Editing a nanobody against UPF0250 protein EYN54_08210

The surface this nanobody covers spans the strands of a small sheet, one side of a helix and several loops, including the stretch near the start of the chain. It belongs to UPF0250 protein EYN54_08210 from Methylococcales, and the sequence shown may be a single domain of it. Every structure and binding effect here is computed rather than measured.

Target sequence: MTEHTSLLDFPCSFALKVVGHSSPTLKDTVLTIIQNHVAEIDKSTVKSRPSKNGKYTALTVTIVATSQVQLDAIYHDLTDCDAIVMAL

Starting nanobody: QVQLQESGGGVVGPGGSLRLACAFSGRNFNIKQAAWFRQTPGEERDFVAAINFTTGRTSYGDFVEGRFTITRDNAKNTVNLQMNFLKPEDTADYYCAALDPTELGTWKSYWGQGTQVTVSS

Numbering runs sequentially along each chain, with no antibody scheme. At the start, the nanobody's framework residues F37, F47 and W111 cover a hydrophobic patch formed by target V19, Y56, V85 and L88, and its E44 forms a salt bridge with target R49. Its CDR3 loop lies along the helix bearing target Q68, D72 and Y75.

Each step edits the working design, meaning the best so far, and is compared with it. Edits are discarded unless described as kept. Edited positions always belong to the nanobody.

Step 1 changes A to N at position 35 in CDR1 and L to F at position 104 in CDR3. A35 rests against target M86, and L104 against target H4. How is binding affected?

Result: Negatively, by prediction. The variant cannot be placed reliably on the target. A polar amide may suit the methionine poorly, or the ring may be too bulky, but the effects cannot be separated.

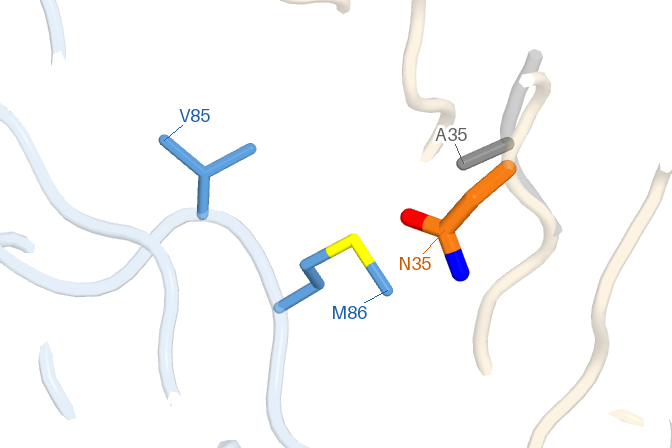
A to N at position 35 near target V85 and M86, with the old side chain gray, the new one orange and target residues blue. Dashes in these pictures mark polar contacts in a single prediction; a bond that most other predictions lack is treated as absent in the text.

Step 2 changes A to N at position 34 in CDR1 and T to K at position 106 in CDR3. A34 grazes target M86, while T106 leans on target Q68. Is this variant predicted to bind more weakly or more strongly?

Result: Probably neither; the two are roughly equal in the prediction. N34 stays marginal, K106 also reaches target D72, and the nanobody's L99 settles against target Y75. Lysine near aspartate looks attractive, but no salt bridge appears.

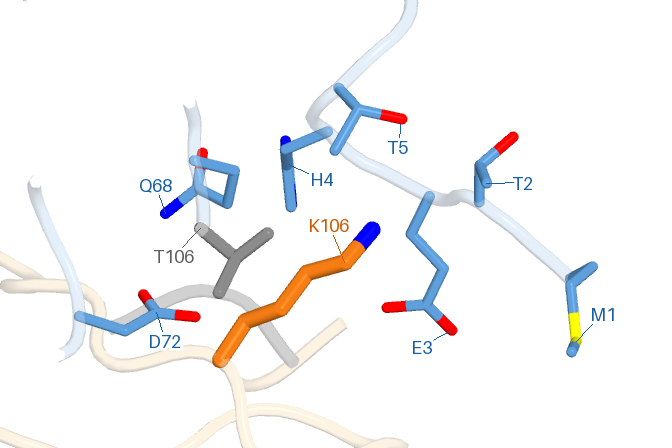
T to K at position 106, with target H4, T5, Q68 and D72.

Step 3 changes L to I at position 99, G to L at position 105 and S to D at position 109, all in CDR3. L99 skims target T79, M86 and A87, G105 skims target D72, and S109 sits against target L88. Would these edits be worth keeping?

Result: No, predicted binding declines, and no dependable binding geometry emerges. A charge beside the hydrophobic L88 could be costly, as could losing glycine's flexibility, though no edit is tested alone here.

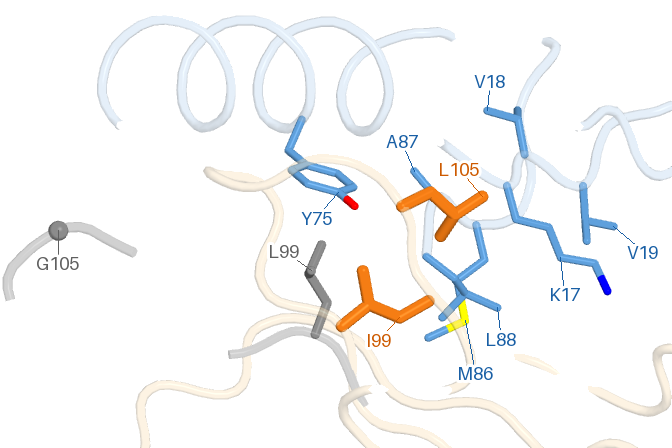
L to I at position 99 and G to L at position 105, overlaid on the earlier design's pose near target V19, Y75, M86 and L88.

Step 4 changes R to T at position 57 in CDR2, plus A to L at position 97 and G to D at position 105 in CDR3. R57 forms a salt bridge with target D82, A97 lightly touches target M86 and L88, and G105 grazes target D72. What verdict would you give?

Result: Unfavourable; predicted binding goes down. The variant's placement is uncertain. Threonine cannot make the salt bridge, leucine may crowd the sheet, and aspartate may repel D72; any of these could contribute.

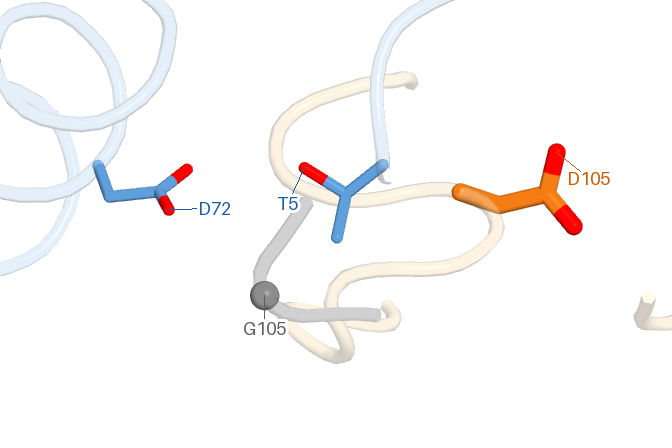
G to D at position 105, overlaid on the earlier design's pose near target T5 and D72.

Step 5 changes W to Y at position 107 in CDR3. W107 lies against target D72 and Y75, and its backbone hydrogen-bonds to D72. After this edit, how well is the nanobody expected to bind?

Result: Probably better than before, by prediction, and the edit is kept. Y107 retains those contacts, adds a backbone hydrogen bond to target Q68, and both touches and hydrogen-bonds to target H76. The nanobody's A97 and L99 also settle against target L88 and Y75, respectively. A ring with a polar tip seems to fit the helix well in this version of the loop.

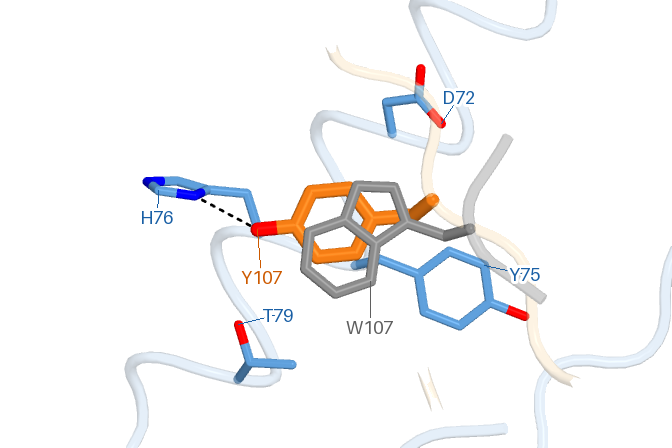
W to Y at position 107, with target D72, Y75, H76 and T79.

Step 6 changes S to I at position 109 in CDR3, where serine sits against target L88. How is binding affected?

Result: Negatively, in the prediction, with no trustworthy placement of the variant. Isoleucine might seem a natural partner for leucine, but its branched side chain may need more room than this spot offers.

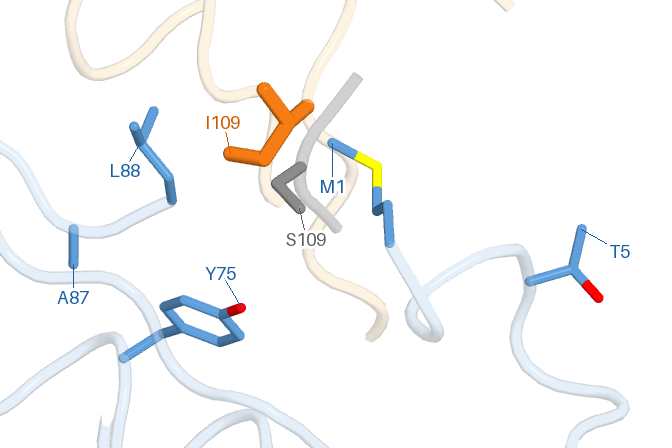
S to I at position 109, with target Y75, A87 and L88.

Step 7 changes N to R at position 52 in CDR2, plus T to V at position 106 and K to R at position 108 in CDR3. N52 and K108 have no lasting hold on the target, and T106 touches target Q68. Is the variant predicted to bind more weakly or more strongly?

Result: More strongly, the prediction suggests, and all three edits are kept. R52 hydrogen-bonds to the backbone of target T79 and I84, V106 contacts target Q68 and D72, and R108 meets target T5. Arginine's length plausibly bridges gaps, but the credit belongs to the group.

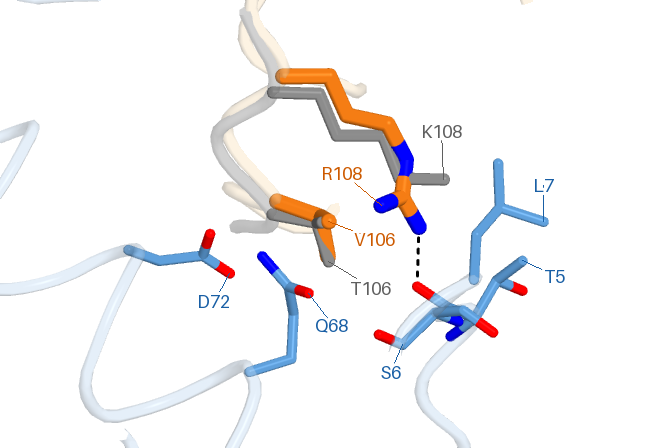
T to V at position 106 and K to R at position 108, with target T5, L7, Q68 and D72.

Step 8 changes V to Y at position 106 and S to Q at position 109. V106 rests on target Q68 and D72, and S109 on target L88. If adopted, would the pair be worth keeping?

Result: No, modelled binding declines. Both new residues keep those partners, and Y106 adds a backbone hydrogen bond to D72, but the nanobody's A97 loses contact with L88. The larger side chains may ease the loop away from the sheet.

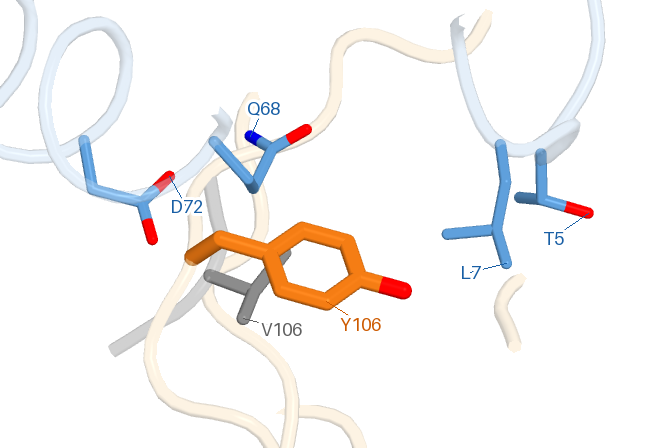
V to Y at position 106, with target T5, L7, Q68 and D72.

Step 9 changes Q to L at position 33 in CDR1 and L to A at position 99 in CDR3. Q33 hydrogen-bonds to the backbone of target V85 and touches M86, while L99 now only brushes target Y75, T79, M86 and A87. What is your verdict?

Result: Very unfavourable; predicted binding drops sharply and no reliable complex emerges. Leucine's side chain cannot make glutamine's hydrogen bond, and alanine may leave a cavity. Either could be responsible.

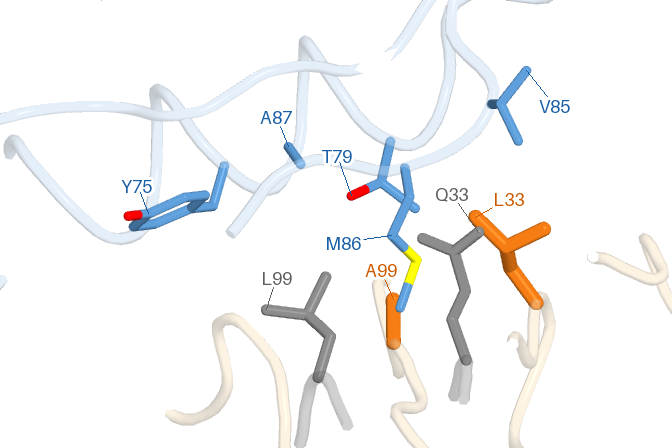
Q to L at position 33 and L to A at position 99, with target Y75, T79, V85 and M86.

Step 10 changes E to Y at position 103 and S to G at position 109, both in CDR3. E103 has no consistent partner on the target, and S109 touches target L88. How well is the nanobody expected to bind afterwards?

Result: Probably much less well than before, as modelled. Y103 finds no partner either, G109 only grazes L88, and the nanobody's R57 loses its salt bridge to target D82. Glycine may fill too little space or loosen the loop, though the tyrosine could share the blame.

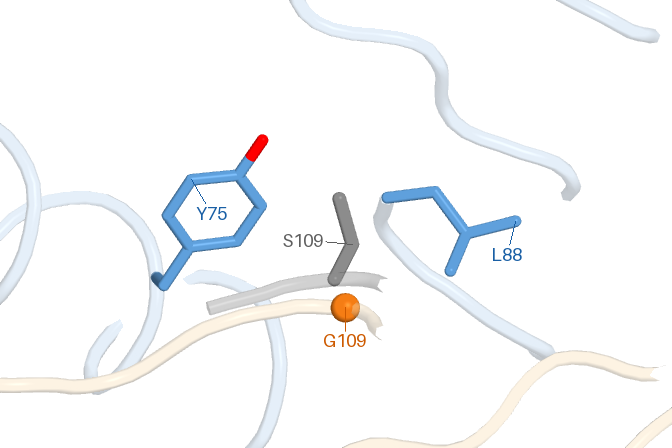
S to G at position 109, with target Y75 and L88.

Step 11 changes R to P at position 57, G to D at position 105 and R to L at position 108. R57 pairs with target D82, G105 skims target D72, and R108 touches target T5. How is binding affected?

Result: Negatively, according to the prediction. None of the new residues holds a contact with the target. Those losses may explain the decline, as may proline's constraint on the CDR2 backbone.

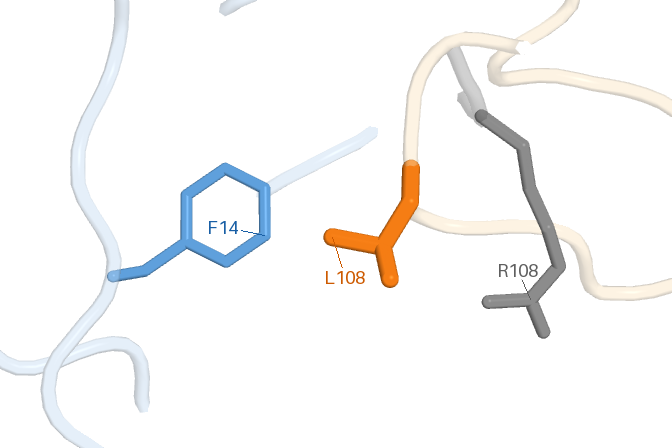
R to L at position 108, with the old binder overlaid on the new pose near target F14.

Step 12 changes Y to W at position 107 and R to H at position 108. Y107 lies along target D72, Y75 and H76, hydrogen-bonding to H76 and, through its backbone, to D72. R108 touches target T5. Is the variant expected to bind more weakly or more strongly?

Result: Much more strongly, as computed, and both edits are kept. W107 gives up the H76 hydrogen bond but extends its contact to target T79, and its backbone bonds to both target Q68 and D72. H108 merely grazes Q68, and the nanobody's R57 loses its salt bridge. The broader ring may now cover the helix better, but this step cannot apportion the gain.

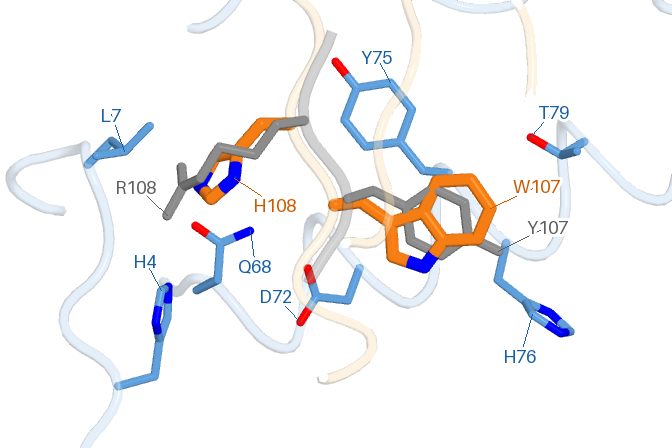
Y to W at position 107 and R to H at position 108, with target L7, Q68, D72, Y75, H76 and T79.

Step 13 changes W to Y at position 107 alone. W107 spans target D72, Y75, H76 and T79, with backbone hydrogen bonds to Q68 and D72. Would this edit be worth keeping?

Result: No, predicted binding declines steeply. Y107 keeps the backbone bonds but misses T79, and it lacks the H76 hydrogen bond seen in step 5. Contacts gained by the nanobody's R57, S59 and L104 do not compensate. The same edit helped earlier, so the preferred ring apparently depends on the surrounding residues.

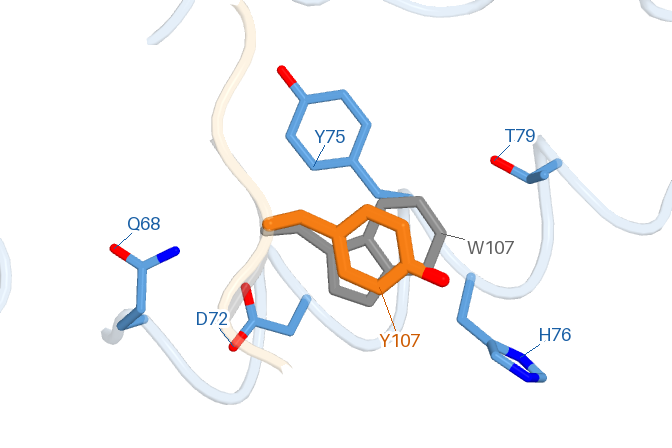
W to Y at position 107, with target Q68, D72, Y75, H76 and T79.

Step 14 changes H to R at position 108, where histidine lightly touches target Q68. What verdict would you give?

Result: Very unfavourable; computed binding falls a long way. R108 only brushes target T5, and so small a contact change does not explain the loss. Together with step 13, this suggests that the gain in step 12 needs both W107 and H108.

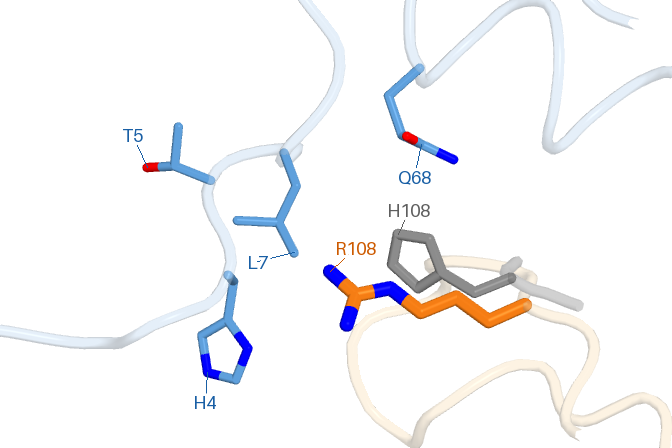
H to R at position 108, with target H4, T5, L7 and Q68.

Step 15 changes L to I at position 99, where leucine now rests against target Y75. After this edit, how well is the nanobody predicted to bind?

Result: Probably far less well, going by the prediction. I99 contacts target M86 instead. The nanobody's A97 loses target L88 and its W107 loses the backbone bond to target Q68, although the R57 salt bridge returns. The two side chains are the same size, so branching closer to the backbone may be what shifts the loop.

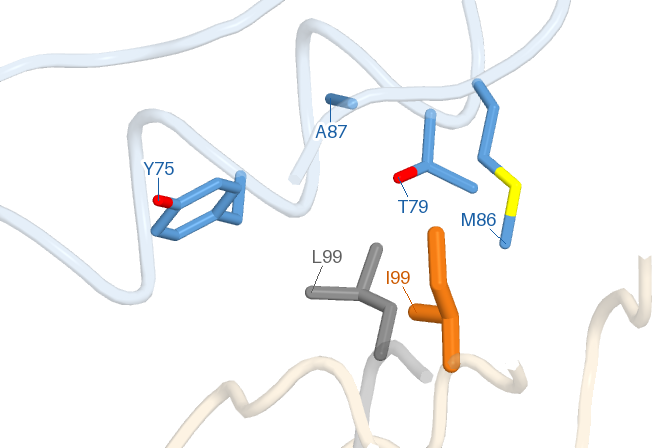
L to I at position 99, with target Y75, T79, M86 and A87.

Step 16 changes D to T at position 100 in CDR3 and W to Y at position 107. D100 makes no persistent target contact, while W107 covers the target helix from D72 to T79. How is binding affected?

Result: Very negatively, by prediction. T100 remains unengaged and Y107 again misses T79. The nanobody's R52 and S59 gain contacts with target C81 and V85, respectively, while its D62 loses a hydrogen bond to the backbone of target K55. Step 13 suggests tyrosine alone could account for the loss, leaving threonine's effect unknown.

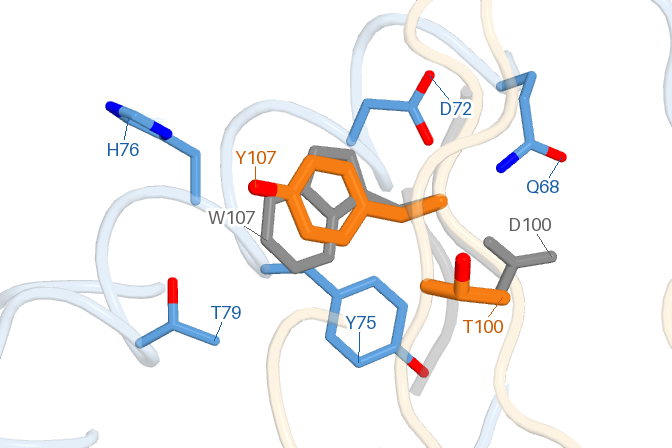
W to Y at position 107 and D to T at position 100, with target Q68, D72, Y75, H76 and T79.

Step 17 changes V to T at position 106. V106 now nestles against target H4 and Q68. Is the variant predicted to bind more weakly or more strongly?

Result: Much more weakly, the prediction suggests. T106 loses both contacts, and the nanobody's W107 and A97 slip off target T79 and L88, respectively, despite new bonds from R52 and R57. Threonine has valine's shape with a hydroxyl replacing a methyl, so a nonpolar surface here seems to help seat this loop.

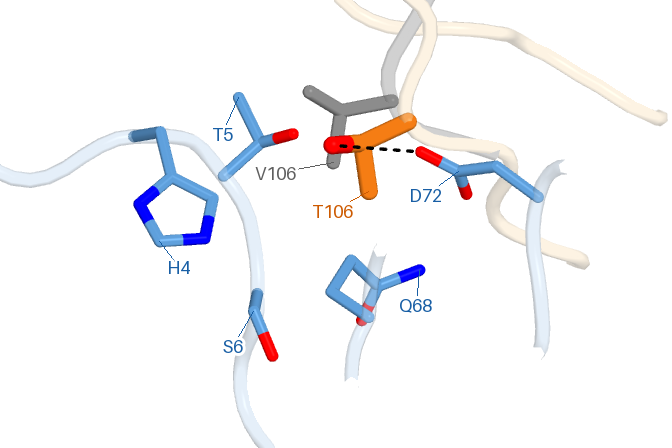
V to T at position 106, with target H4, T5, Q68 and D72.

Step 18 changes H to S at position 108, where histidine skims target Q68. If adopted, would it be worth keeping?

Result: No, predicted binding declines greatly. S108 makes no lasting contact, and the nanobody's D62 loses its bond to the backbone of target K55. Since both a longer and a shorter replacement fare badly, histidine's ring may help shape the loop, though the contacts do not establish this.

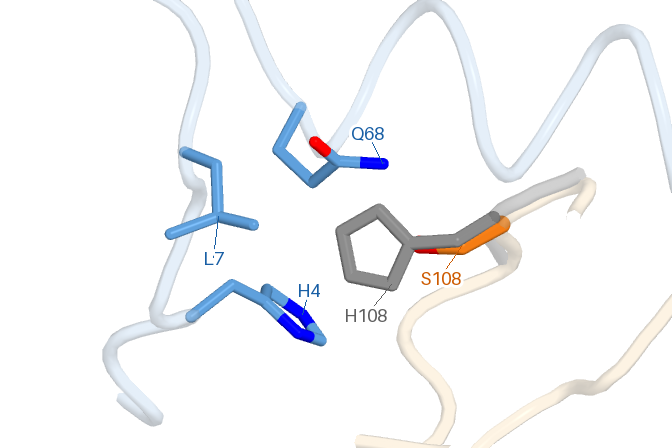
H to S at position 108, with target H4, L7 and Q68.

Step 19 changes T to S at position 102 in CDR3, where threonine has no regular contact with the target. What is your verdict?

Result: Favourable; predicted binding goes up, and the edit is kept. S102 also stays clear of the target, while the nanobody's S59 gains contact with target V85. Removing a methyl may relax the loop, but direct contacts offer no explanation.

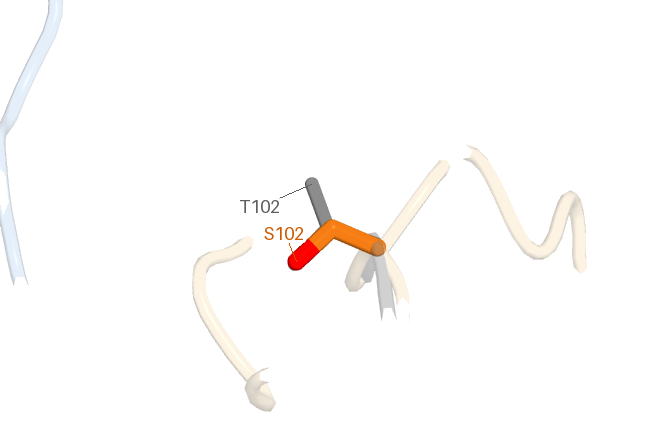
T to S at position 102, with no target residue near enough to be drawn.

The design from step 19 is the best overall, with a confidently modelled interface and far better predicted binding than the start. Its net edits are N to R at position 52, T to S at position 102, T to V at position 106 and K to H at position 108.

Final nanobody: QVQLQESGGGVVGPGGSLRLACAFSGRNFNIKQAAWFRQTPGEERDFVAAIRFTTGRTSYGDFVEGRFTITRDNAKNTVNLQMNFLKPEDTADYYCAALDPSELGVWHSYWGQGTQVTVSS

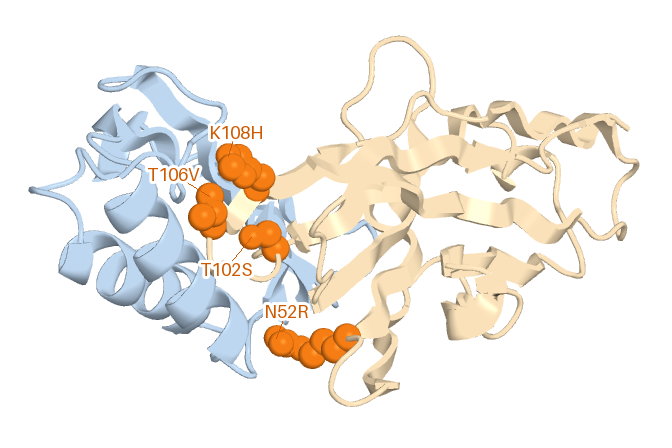
The whole final complex, with the target pale blue, the nanobody pale orange and side chains that differ from the start as orange spheres.

On the target helix, the predictions favour a broad aromatic W107 across D72, Y75, H76 and T79, with its backbone bonded to Q68 and D72. They favour it alongside a compact, nonpolar V106 against target Q68 and the ring of H108, which in the final model meets target S6 and L7. Leucine suits position 99, against target Y75 and A87, and serine is preferred to threonine at position 102.

On the sheet, the modelled interface rests on the aromatic F37, F47 and W111 over target V19, Y56, V85 and L88, with small A35 beside target M86 and small A97 and S109 beside L88. Around them, Q33 and R52 hydrogen-bond to the target backbone, acidic E44 and D46 pair with target R49, and D62 bonds to the target loop from S51 to G54. Many of these positions are never edited alone, so their support comes mainly from the modelled structure.

The predictions argue against isoleucine at 99 or 109 and, in the final loop, against threonine at 106, tyrosine at 107, and arginine or serine at 108. Every variant replacing G105 or S109 also fares worse, though mostly with other edits present. The salt bridge from R57 to target D82 appears dispensable, and the predictions favour a well-seated CDR3 over regaining it.